The target is a Sel1 repeat protein from Alphaproteobacteria.

Target sequence: MSFIAQIDDQMEQIIRLVHVDRAQGLKALQRLAEQGDRSAIDFLGRYLSEEEETTDLALPWLRKADEFASPDAAWNLAMIARGRGSVDEMRHWIDRAADLGEEDAAAIRENNYDVDAFLASLSE

Starting nanobody (VHH), with both chains numbered sequentially: QLQLVESGGGLVQAGGSLRLSCTASGSVASMGWFRQGPGKEREFVAYIFITNGTTYYADSVKGRFTISRDNAKNTLYLQMNSLKSEDTAVYYCAAIERNRPTLGVWGKGTRVTVSS

Backbone model:
Amino acid sequence: MSFIAQIDDQMEQIIRLVHVDRAQGLKALQRLAEQGDRSAIDFLGRYLSEEEETTDLALPWLRKADEFASPDAAWNLAMIARGRGSVDEMRHWIDRAADLGEEDAAAIRENNYDVDAFLASLSE
Amino acid sequence: QLQLVESGGGLVQAGGSLRLSCTASGSVASMGWFRQGPGKEREFVAYIFITNGTTYYADSVKGRFTISRDNAKNTLYLQMNSLKSEDTAVYYCAAIERNRPTLGVWGKGTRVTVSS
Repeated sequence: MSFIAQIDDQMEQIIRLVHVDRAQGLKALQRLAEQGDRSAIDFLGRYLSEEEETTDLALPWLRKADEFASPDAAWNLAMIARGRGSVDEMRHWIDRAADLGEEDAAAIRENNYDVDAFLASLSE
Repeated sequence: QLQLVESGGGLVQAGGSLRLSCTASGSVASMGWFRQGPGKEREFVAYIFITNGTTYYADSVKGRFTISRDNAKNTLYLQMNSLKSEDTAVYYCAAIERNRPTLGVWGKGTRVTVSS
């Protein structure tokens, strides 16, 4: 049973604040994630993983989100491992994401872990 | 500087559908839709991270609205179905620019009016 982030009023306000005053929004997001809020952990891990400069900061959050079965966190960990050339780790996280119900990961696993073919099909 | 241009707003009867579009002039890491109804604060609607397409929805629109993107056109969509009068608002596109985080990258908005 996979975690699906549920965006309540507090998270809505934080996401809005990130786009109005990024420093204050990220501070509030991080504080809520530190308190164990699952949606905040999931969103923060995803947010930090979008840029190379902050990807190492994202890893603890992504691993914490995987602990509560976030398919998106497992997928992100797979893509980070792929980008770093860690093929065995990439396959591990693809398997984990697929087991958690991530449909793209399931398709990739069934096609011999051919991530390049999958990503090429998205550029259309 | 990154620009966001929304389109697709209009007048629609309750129960109807509209599709909003937002085209970005540059590379983005994430995009989202917010809305501001009469006399209300701007509120979150839906959000997508570009790299893997992860999506988030406000509870009030889950199941009725779908966020998506067309990478070739650098365009974000919001498909709005089963519209209600409380969906009446100006809808704003917002984005985080890739490799150039800037404050307050917002479009000018597109108006949606849902008549009963």

The structures and binding effects described here may be plausible, but all are computed and none is measured.

## Phe49→Asn

Changing binder Phe49 to Asn makes the modelled interaction far weaker than in the starting design. The phenyl ring lies against target Phe43, Arg46, Tyr47 and Glu50, and without it no reliable complex is predicted. A small polar amide probably cannot cover that partly aromatic surface. The starting design remains the parent, meaning the best design so far, on which the next variant is built.

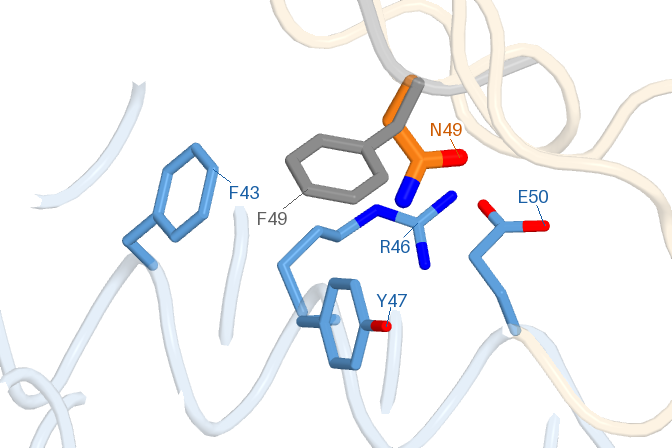
Phe49→Asn, with the old side chain in gray, the new one in orange, and target Phe43, Arg46, Tyr47 and Glu50 in blue. Only one of the repeated predictions is pictured each time, with dashes for its possible hydrogen bonds; the text counts only contacts that most of the models share.

## Thr51→Asn

Thr51→Asn scores about level with the parent and is not kept. The binder's threonine hydrogen-bonds to target Glu50, while asparagine rests against that residue and forms hydrogen bonds involving the backbone of each. Binder Asn52 also reaches Glu50, and binder Tyr56 meets target Arg46. One compact polar residue seems to serve about as well as the other.

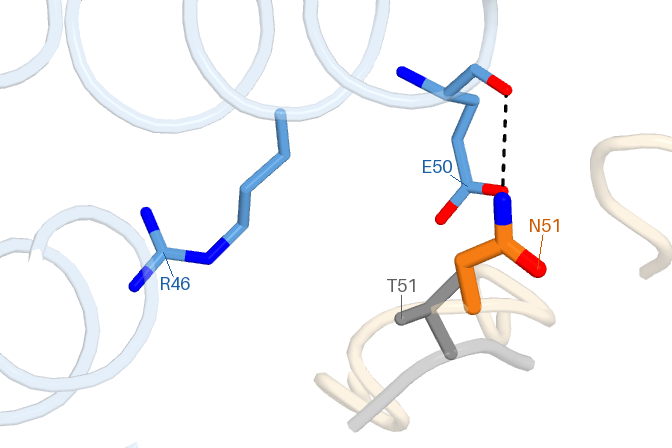
Thr51→Asn beside target Arg46 and Glu50.

## Ala94→Leu and Leu103→Phe

Together, Ala94→Leu and Leu103→Phe score far below the parent. Binder Ala94 sits against target His19, and binder Leu103 only grazes target Arg22. The variant has no dependable binding geometry. Both side chains grow, so crowding is a reasonable guess, but either change could be responsible.

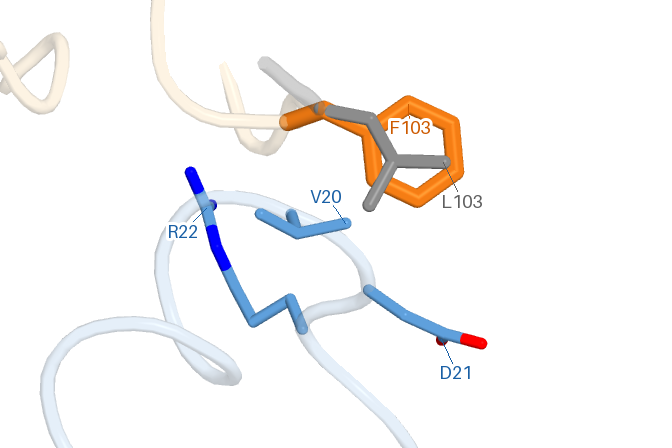
Leu103→Phe near target Val20, Asp21 and Arg22.

## Thr102→Glu

With Thr102→Glu the modelled interaction gets stronger, and this variant becomes the parent. Binder residue 102 only brushes target Arg22, before and after. A negative charge near arginine may help, although no salt bridge appears. The new contacts are elsewhere: binder Thr55 forms backbone-to-backbone hydrogen bonds with Phe3 and Ala5 in the target's N-terminal loop. The local contacts do not explain how that comes about.

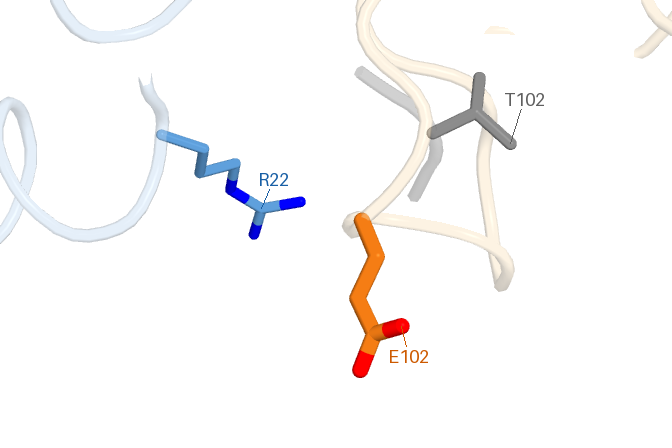
Thr102→Glu shown with target Arg22.

## Arg98→Ala

Arg98→Ala greatly weakens the modelled interaction. The binder's arginine makes a salt bridge with target Glu50 and a hydrogen bond to its backbone, whereas alanine, short and uncharged, holds no lasting contact.

Binder Thr51 also loses a hydrogen bond to Glu50, and binder Phe34 and Thr54 lose their packing against target His19 and Arg46, respectively. A new contact between binder Pro101 and target Glu51 does not compensate. Arg98 appears to steady the interface well beyond its own partner.

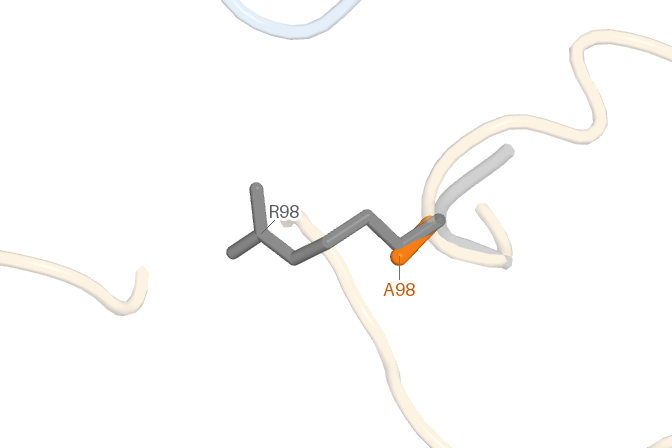
The Arg98→Ala site, with the earlier binder overlaid on the variant's pose.

## Tyr47→Leu and Ala95→Lys

The variant carrying Tyr47→Leu and Ala95→Lys falls far below the parent. Binder Tyr47 lies against target Ile15, His19 and Phe43 and hydrogen-bonds to the histidine, which binder Ala95 scarcely reaches. No convincing complex emerges after the changes. Leucine lacks the ring and hydroxyl, while lysine adds length and charge, and these effects cannot be separated here.

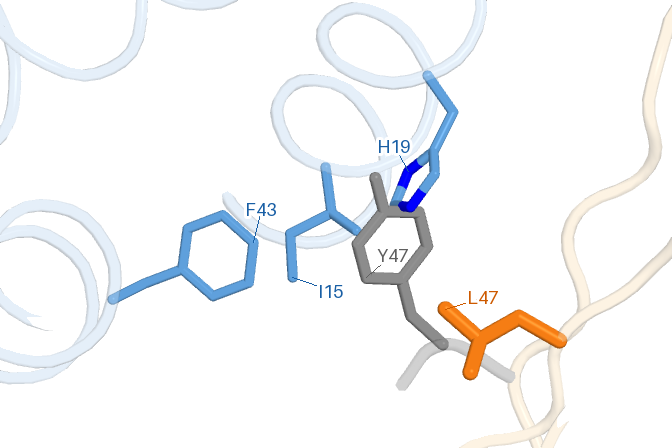
Tyr47→Leu among target Ile15, His19 and Phe43.

## Thr51→Arg

Thr51→Arg scores below the parent. Binder Thr51 hydrogen-bonds to target Glu50 through both backbone and side chain. Arginine keeps the backbone bond, leans on Glu50, bonds to the backbone of target Ser49 and forms a salt bridge with target Glu52. That looks like a good trade, but an exposed salt bridge may not repay the loss of the hydroxyl's bond and the cost of ordering a long side chain.

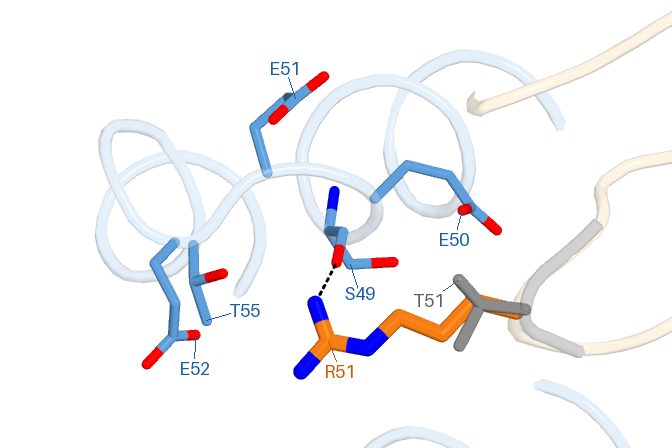
Thr51→Arg alongside target Ser49, Glu50, Glu51 and Glu52.

## Tyr47→Ile and Arg98→Lys

Combining Tyr47→Ile with Arg98→Lys leaves the modelled interaction much weaker. The changes affect both the binder's aromatic contact with target Ile15, His19 and Phe43 and its salt bridge to target Glu50, and the variant cannot be placed with confidence. Isoleucine preserves hydrophobicity and lysine preserves charge, but neither reproduces the original shape or hydrogen bonding. Either loss could matter.

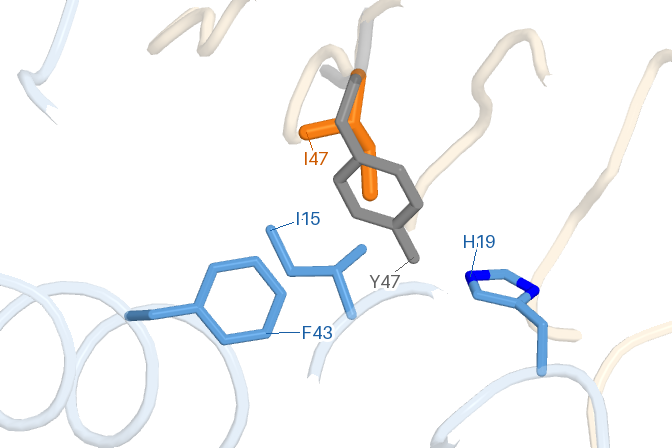
Tyr47→Ile with target Ile15, His19 and Phe43.

## Asn99→Thr

On its own, Asn99→Thr puts the design far below the parent. Binder Asn99 hydrogen-bonds to target Glu51 through its backbone, which threonine could also do in principle, yet the variant finds no reliable pose. That contact does not explain the loss. Possibly a β-branched residue disfavors the loop shape that presents this backbone and neighboring Arg98.

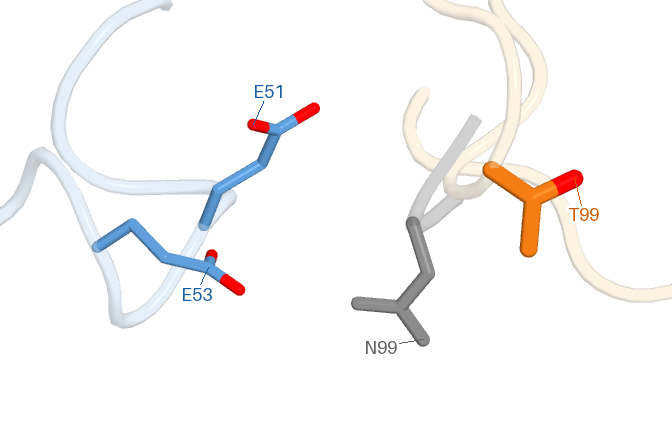
Asn99→Thr near target Glu51 and Glu53.

## Gly53→Phe

The modelled interaction is essentially unchanged by Gly53→Phe, so the parent keeps its glycine. Binder Gly53 makes only glancing contact with target Ser2 and Phe3. Phenylalanine settles against target Ser2 and Leu122, and its backbone bonds to Ser2. At target Arg46, binder Asn52 gains a hydrogen bond while binder Thr54 loses packing. There is apparently room for a ring, with no net benefit in this setting.

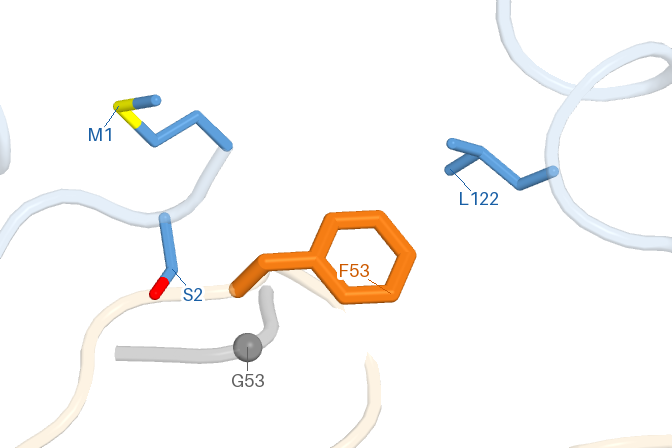
Gly53→Phe with target Met1, Ser2 and Leu122.

## Phe49→Leu

Phe49→Leu scores far below the parent. The binder again loses the ring that meets target Phe43, Arg46, Tyr47 and Glu50, and no trustworthy complex is predicted. Since nonpolar leucine and polar asparagine both cost so much, hydrophobicity alone seems insufficient. The size and flat face of phenylalanine probably matter too.

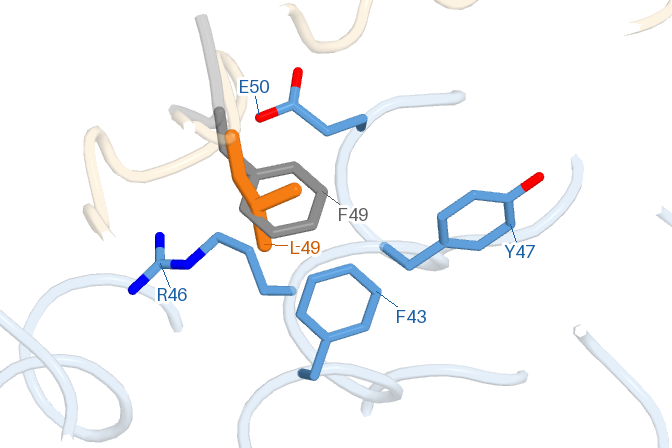
Phe49→Leu beside target Phe43, Arg46, Tyr47 and Glu50.

## Gly104→Thr

Gly104→Thr strengthens the modelled interaction and joins Glu102 in the parent. Where the binder's glycine hardly reaches target His19, threonine rests against it, hydrogen-bonds to its backbone and also bonds to target Arg22. A short side chain with a methyl and a hydroxyl seems well suited to a spot offering both packing and polar partners.

Elsewhere, binder Pro101 and Trp106 gain packing with target Glu51 and Val20, respectively. The improvement comes even though binder Tyr47 loses contact with target Ile15, binder Ala94 with target His19, and binder Tyr56 its hydrogen bond to target Asp42.

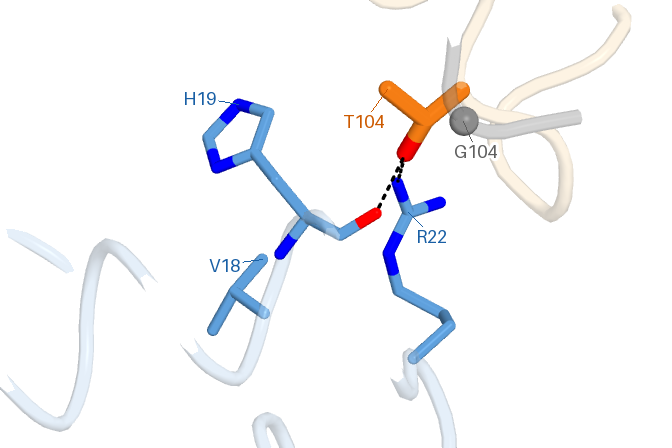
Gly104→Thr next to target Val18, His19 and Arg22.

## Leu103→Ile

After Leu103→Ile, the modelled interaction is far weaker. Binder Leu103 has only marginal contact with target Arg22, so the contacts do not account for the variant's lack of a settled pose. Moving the branch closer to the backbone may disturb the loop that carries binder Arg98 and Thr104. A need for leucine's particular shape would also fit the earlier variant containing Phe103, though that had a second change.

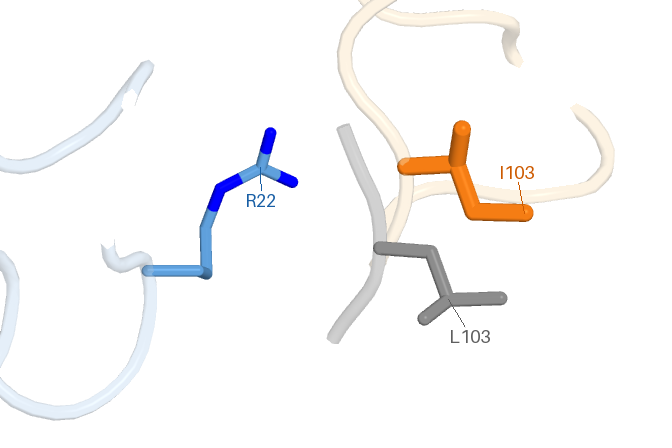
Leu103→Ile shown with target Arg22.

## Thr51→Arg with Thr104 present

Repeated on the current parent, Thr51→Arg again scores below it. The binder's arginine keeps the backbone bond to target Glu50, lies against that residue and pairs with target Glu52. The threonine side-chain bond is gone, as is binder Pro101's packing against target Glu51. The same result in two backgrounds suggests that a compact polar residue suits this position better, despite the acidic surroundings.

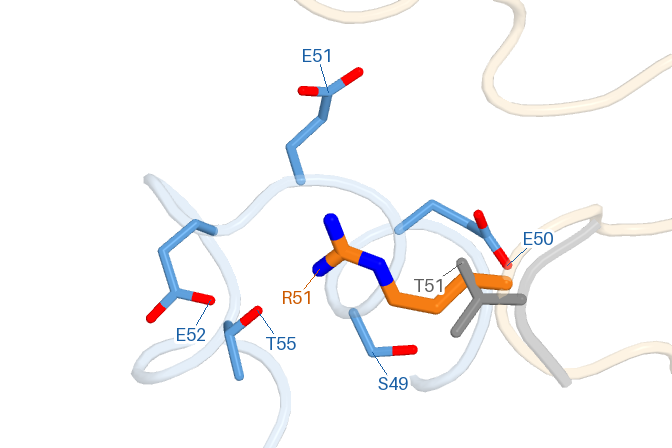
Thr51→Arg among target Ser49, Glu50, Glu51 and Glu52.

## Thr54→Arg and Tyr56→Ser

Thr54→Arg paired with Tyr56→Ser makes the modelled interaction much weaker. In the parent, binder Thr54 touches and hydrogen-bonds to target Arg46, while binder Tyr56 covers target Ala5, Ile7 and Phe43. The variant's placement is uncertain. Arginine could be repelled by Arg46, and serine could leave the hydrophobic patch uncovered, but neither change is tested alone.

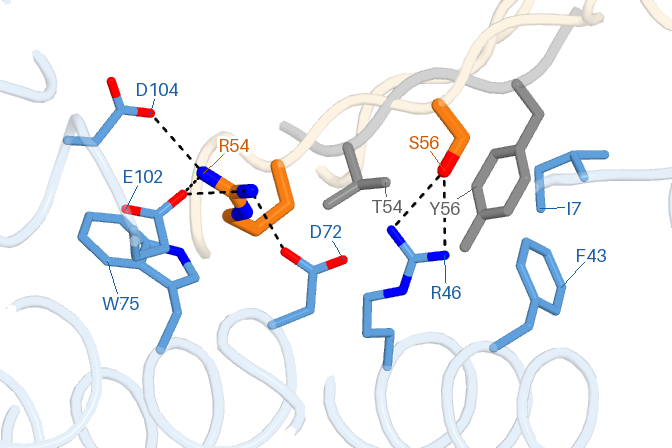
Thr54→Arg and Tyr56→Ser with target residues including Ile7, Phe43, Arg46 and Asp72.

## Asn52→Ile and Tyr56→Phe

With Asn52→Ile and Tyr56→Phe, the design scores far below the parent. Binder Asn52 lies against target Arg46 and hydrogen-bonds to it, which an isoleucine side chain cannot do. Binder Phe56 retains the ring that meets target Ala5, Ile7 and Phe43 in the parent, but lacks the hydroxyl. With no reliable complex to inspect, branched bulk at 52 and the missing hydroxyl at 56 both remain possible causes.

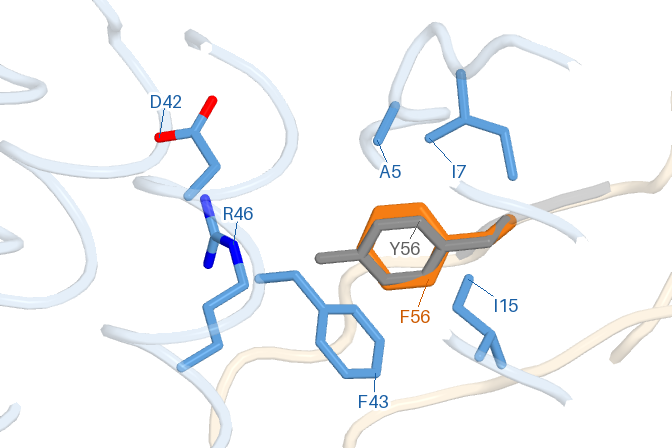
Tyr56→Phe near target Ala5, Ile7, Asp42 and Phe43.

## Asn52→Gly and Gly53→Phe

Asn52→Gly together with Gly53→Phe scores above the parent, and both changes are carried forward. Binder residue 52 gives up its hydrogen bond and packing with target Arg46 and now only skims the surface. Binder Phe53 lies against target Trp75 and the target's own Glu102, while its backbone bonds to target Asp72 and the backbone of target Phe3. Binder Thr54 adds a backbone bond to Asp72 and packing with target Ala5, and binder Thr51 nestles against target Glu50.

Phe53 alone is neutral on an earlier parent, where its ring sits elsewhere. Glycine at 52 may give the loop the freedom to reach Trp75, but it is never tested alone, so the credit belongs to the pair.

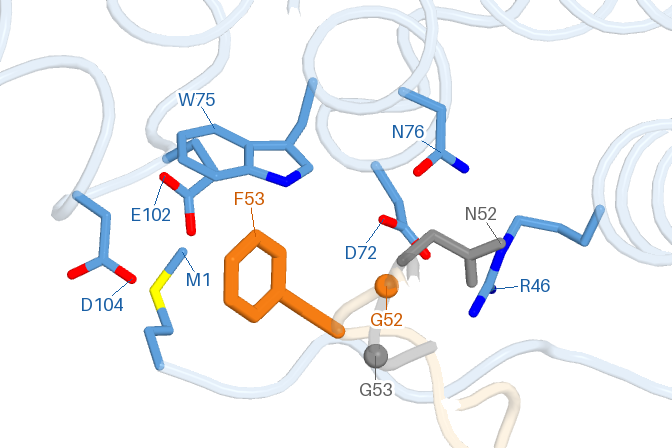
Asn52→Gly and Gly53→Phe with target Arg46, Asp72, Trp75, Asn76 and Glu102.

## Phe49→Tyr and Ile96→Leu

The modelled interaction gets far weaker with Phe49→Tyr and Ile96→Leu. In the parent, binder Phe49 fits against target Phe43, Arg46, Tyr47 and Glu50, and binder Ile96 against target Arg22 and Tyr47. The variant yields no credible pose. An added hydroxyl or a shifted branch could each upset the fit around target Tyr47, and this pair does not tell us which.

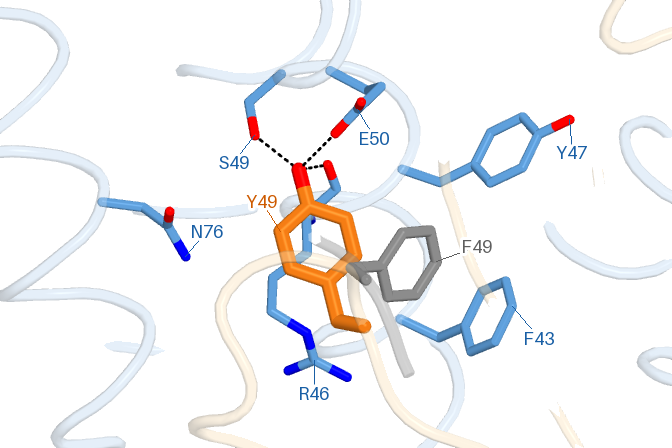
Phe49→Tyr among target Phe43, Arg46, Tyr47 and Glu50.

## What the predictions favor

The best design carries Asn52→Gly, Gly53→Phe, Thr102→Glu and Gly104→Thr. It scores far above the starting nanobody, and its interface is predicted with confidence.

Its sequence: QLQLVESGGGLVQAGGSLRLSCTASGSVASMGWFRQGPGKEREFVAYIFITGFTTYYADSVKGRFTISRDNAKNTLYLQMNSLKSEDTAVYYCAAIERNRPELTVWGKGTRVTVSS

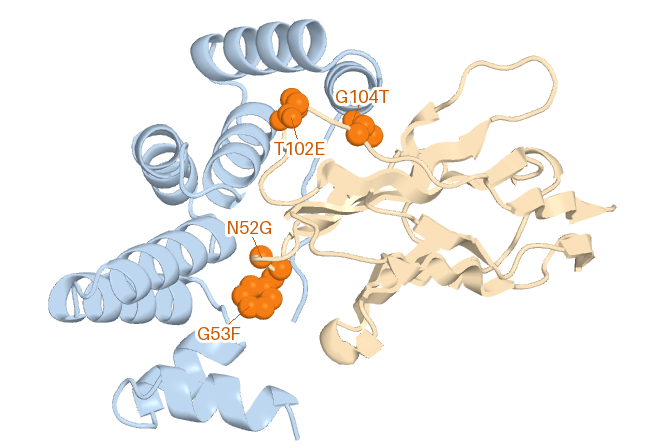
The whole final complex, with the target in pale blue, the binder in pale orange and the side chains that differ from the start as orange spheres.

The predictions favor an aromatic binder face against the target's helices. Binder Phe49 has the clearest support, since both smaller replacements score far lower. Binder Tyr47 meets target His19 and Phe43, and binder Tyr56 covers target Ala5, Ile7, Ile15 and Phe43. Both look worth keeping, although they are only changed in pairs. Binder Phe34, Phe44 and Trp106 add packing but are untested.

Around target Glu50, the models favor arginine at binder position 98 and a compact polar residue, Thr or Asn, at 51. Gains come at binder positions that start with little contact: threonine at 104 for target His19 and Arg22, glutamate at 102 for unclear reasons, and phenylalanine at 53, paired with glycine at 52, for target Trp75.

The predictions argue against shrinking the binder's central aromatics, removing Arg98 or placing arginine at 51 for an extra salt bridge. They also favor leaving binder Asn99 and Leu103 alone, since even conservative changes there greatly weaken the modelled interaction, however little those side chains touch the target.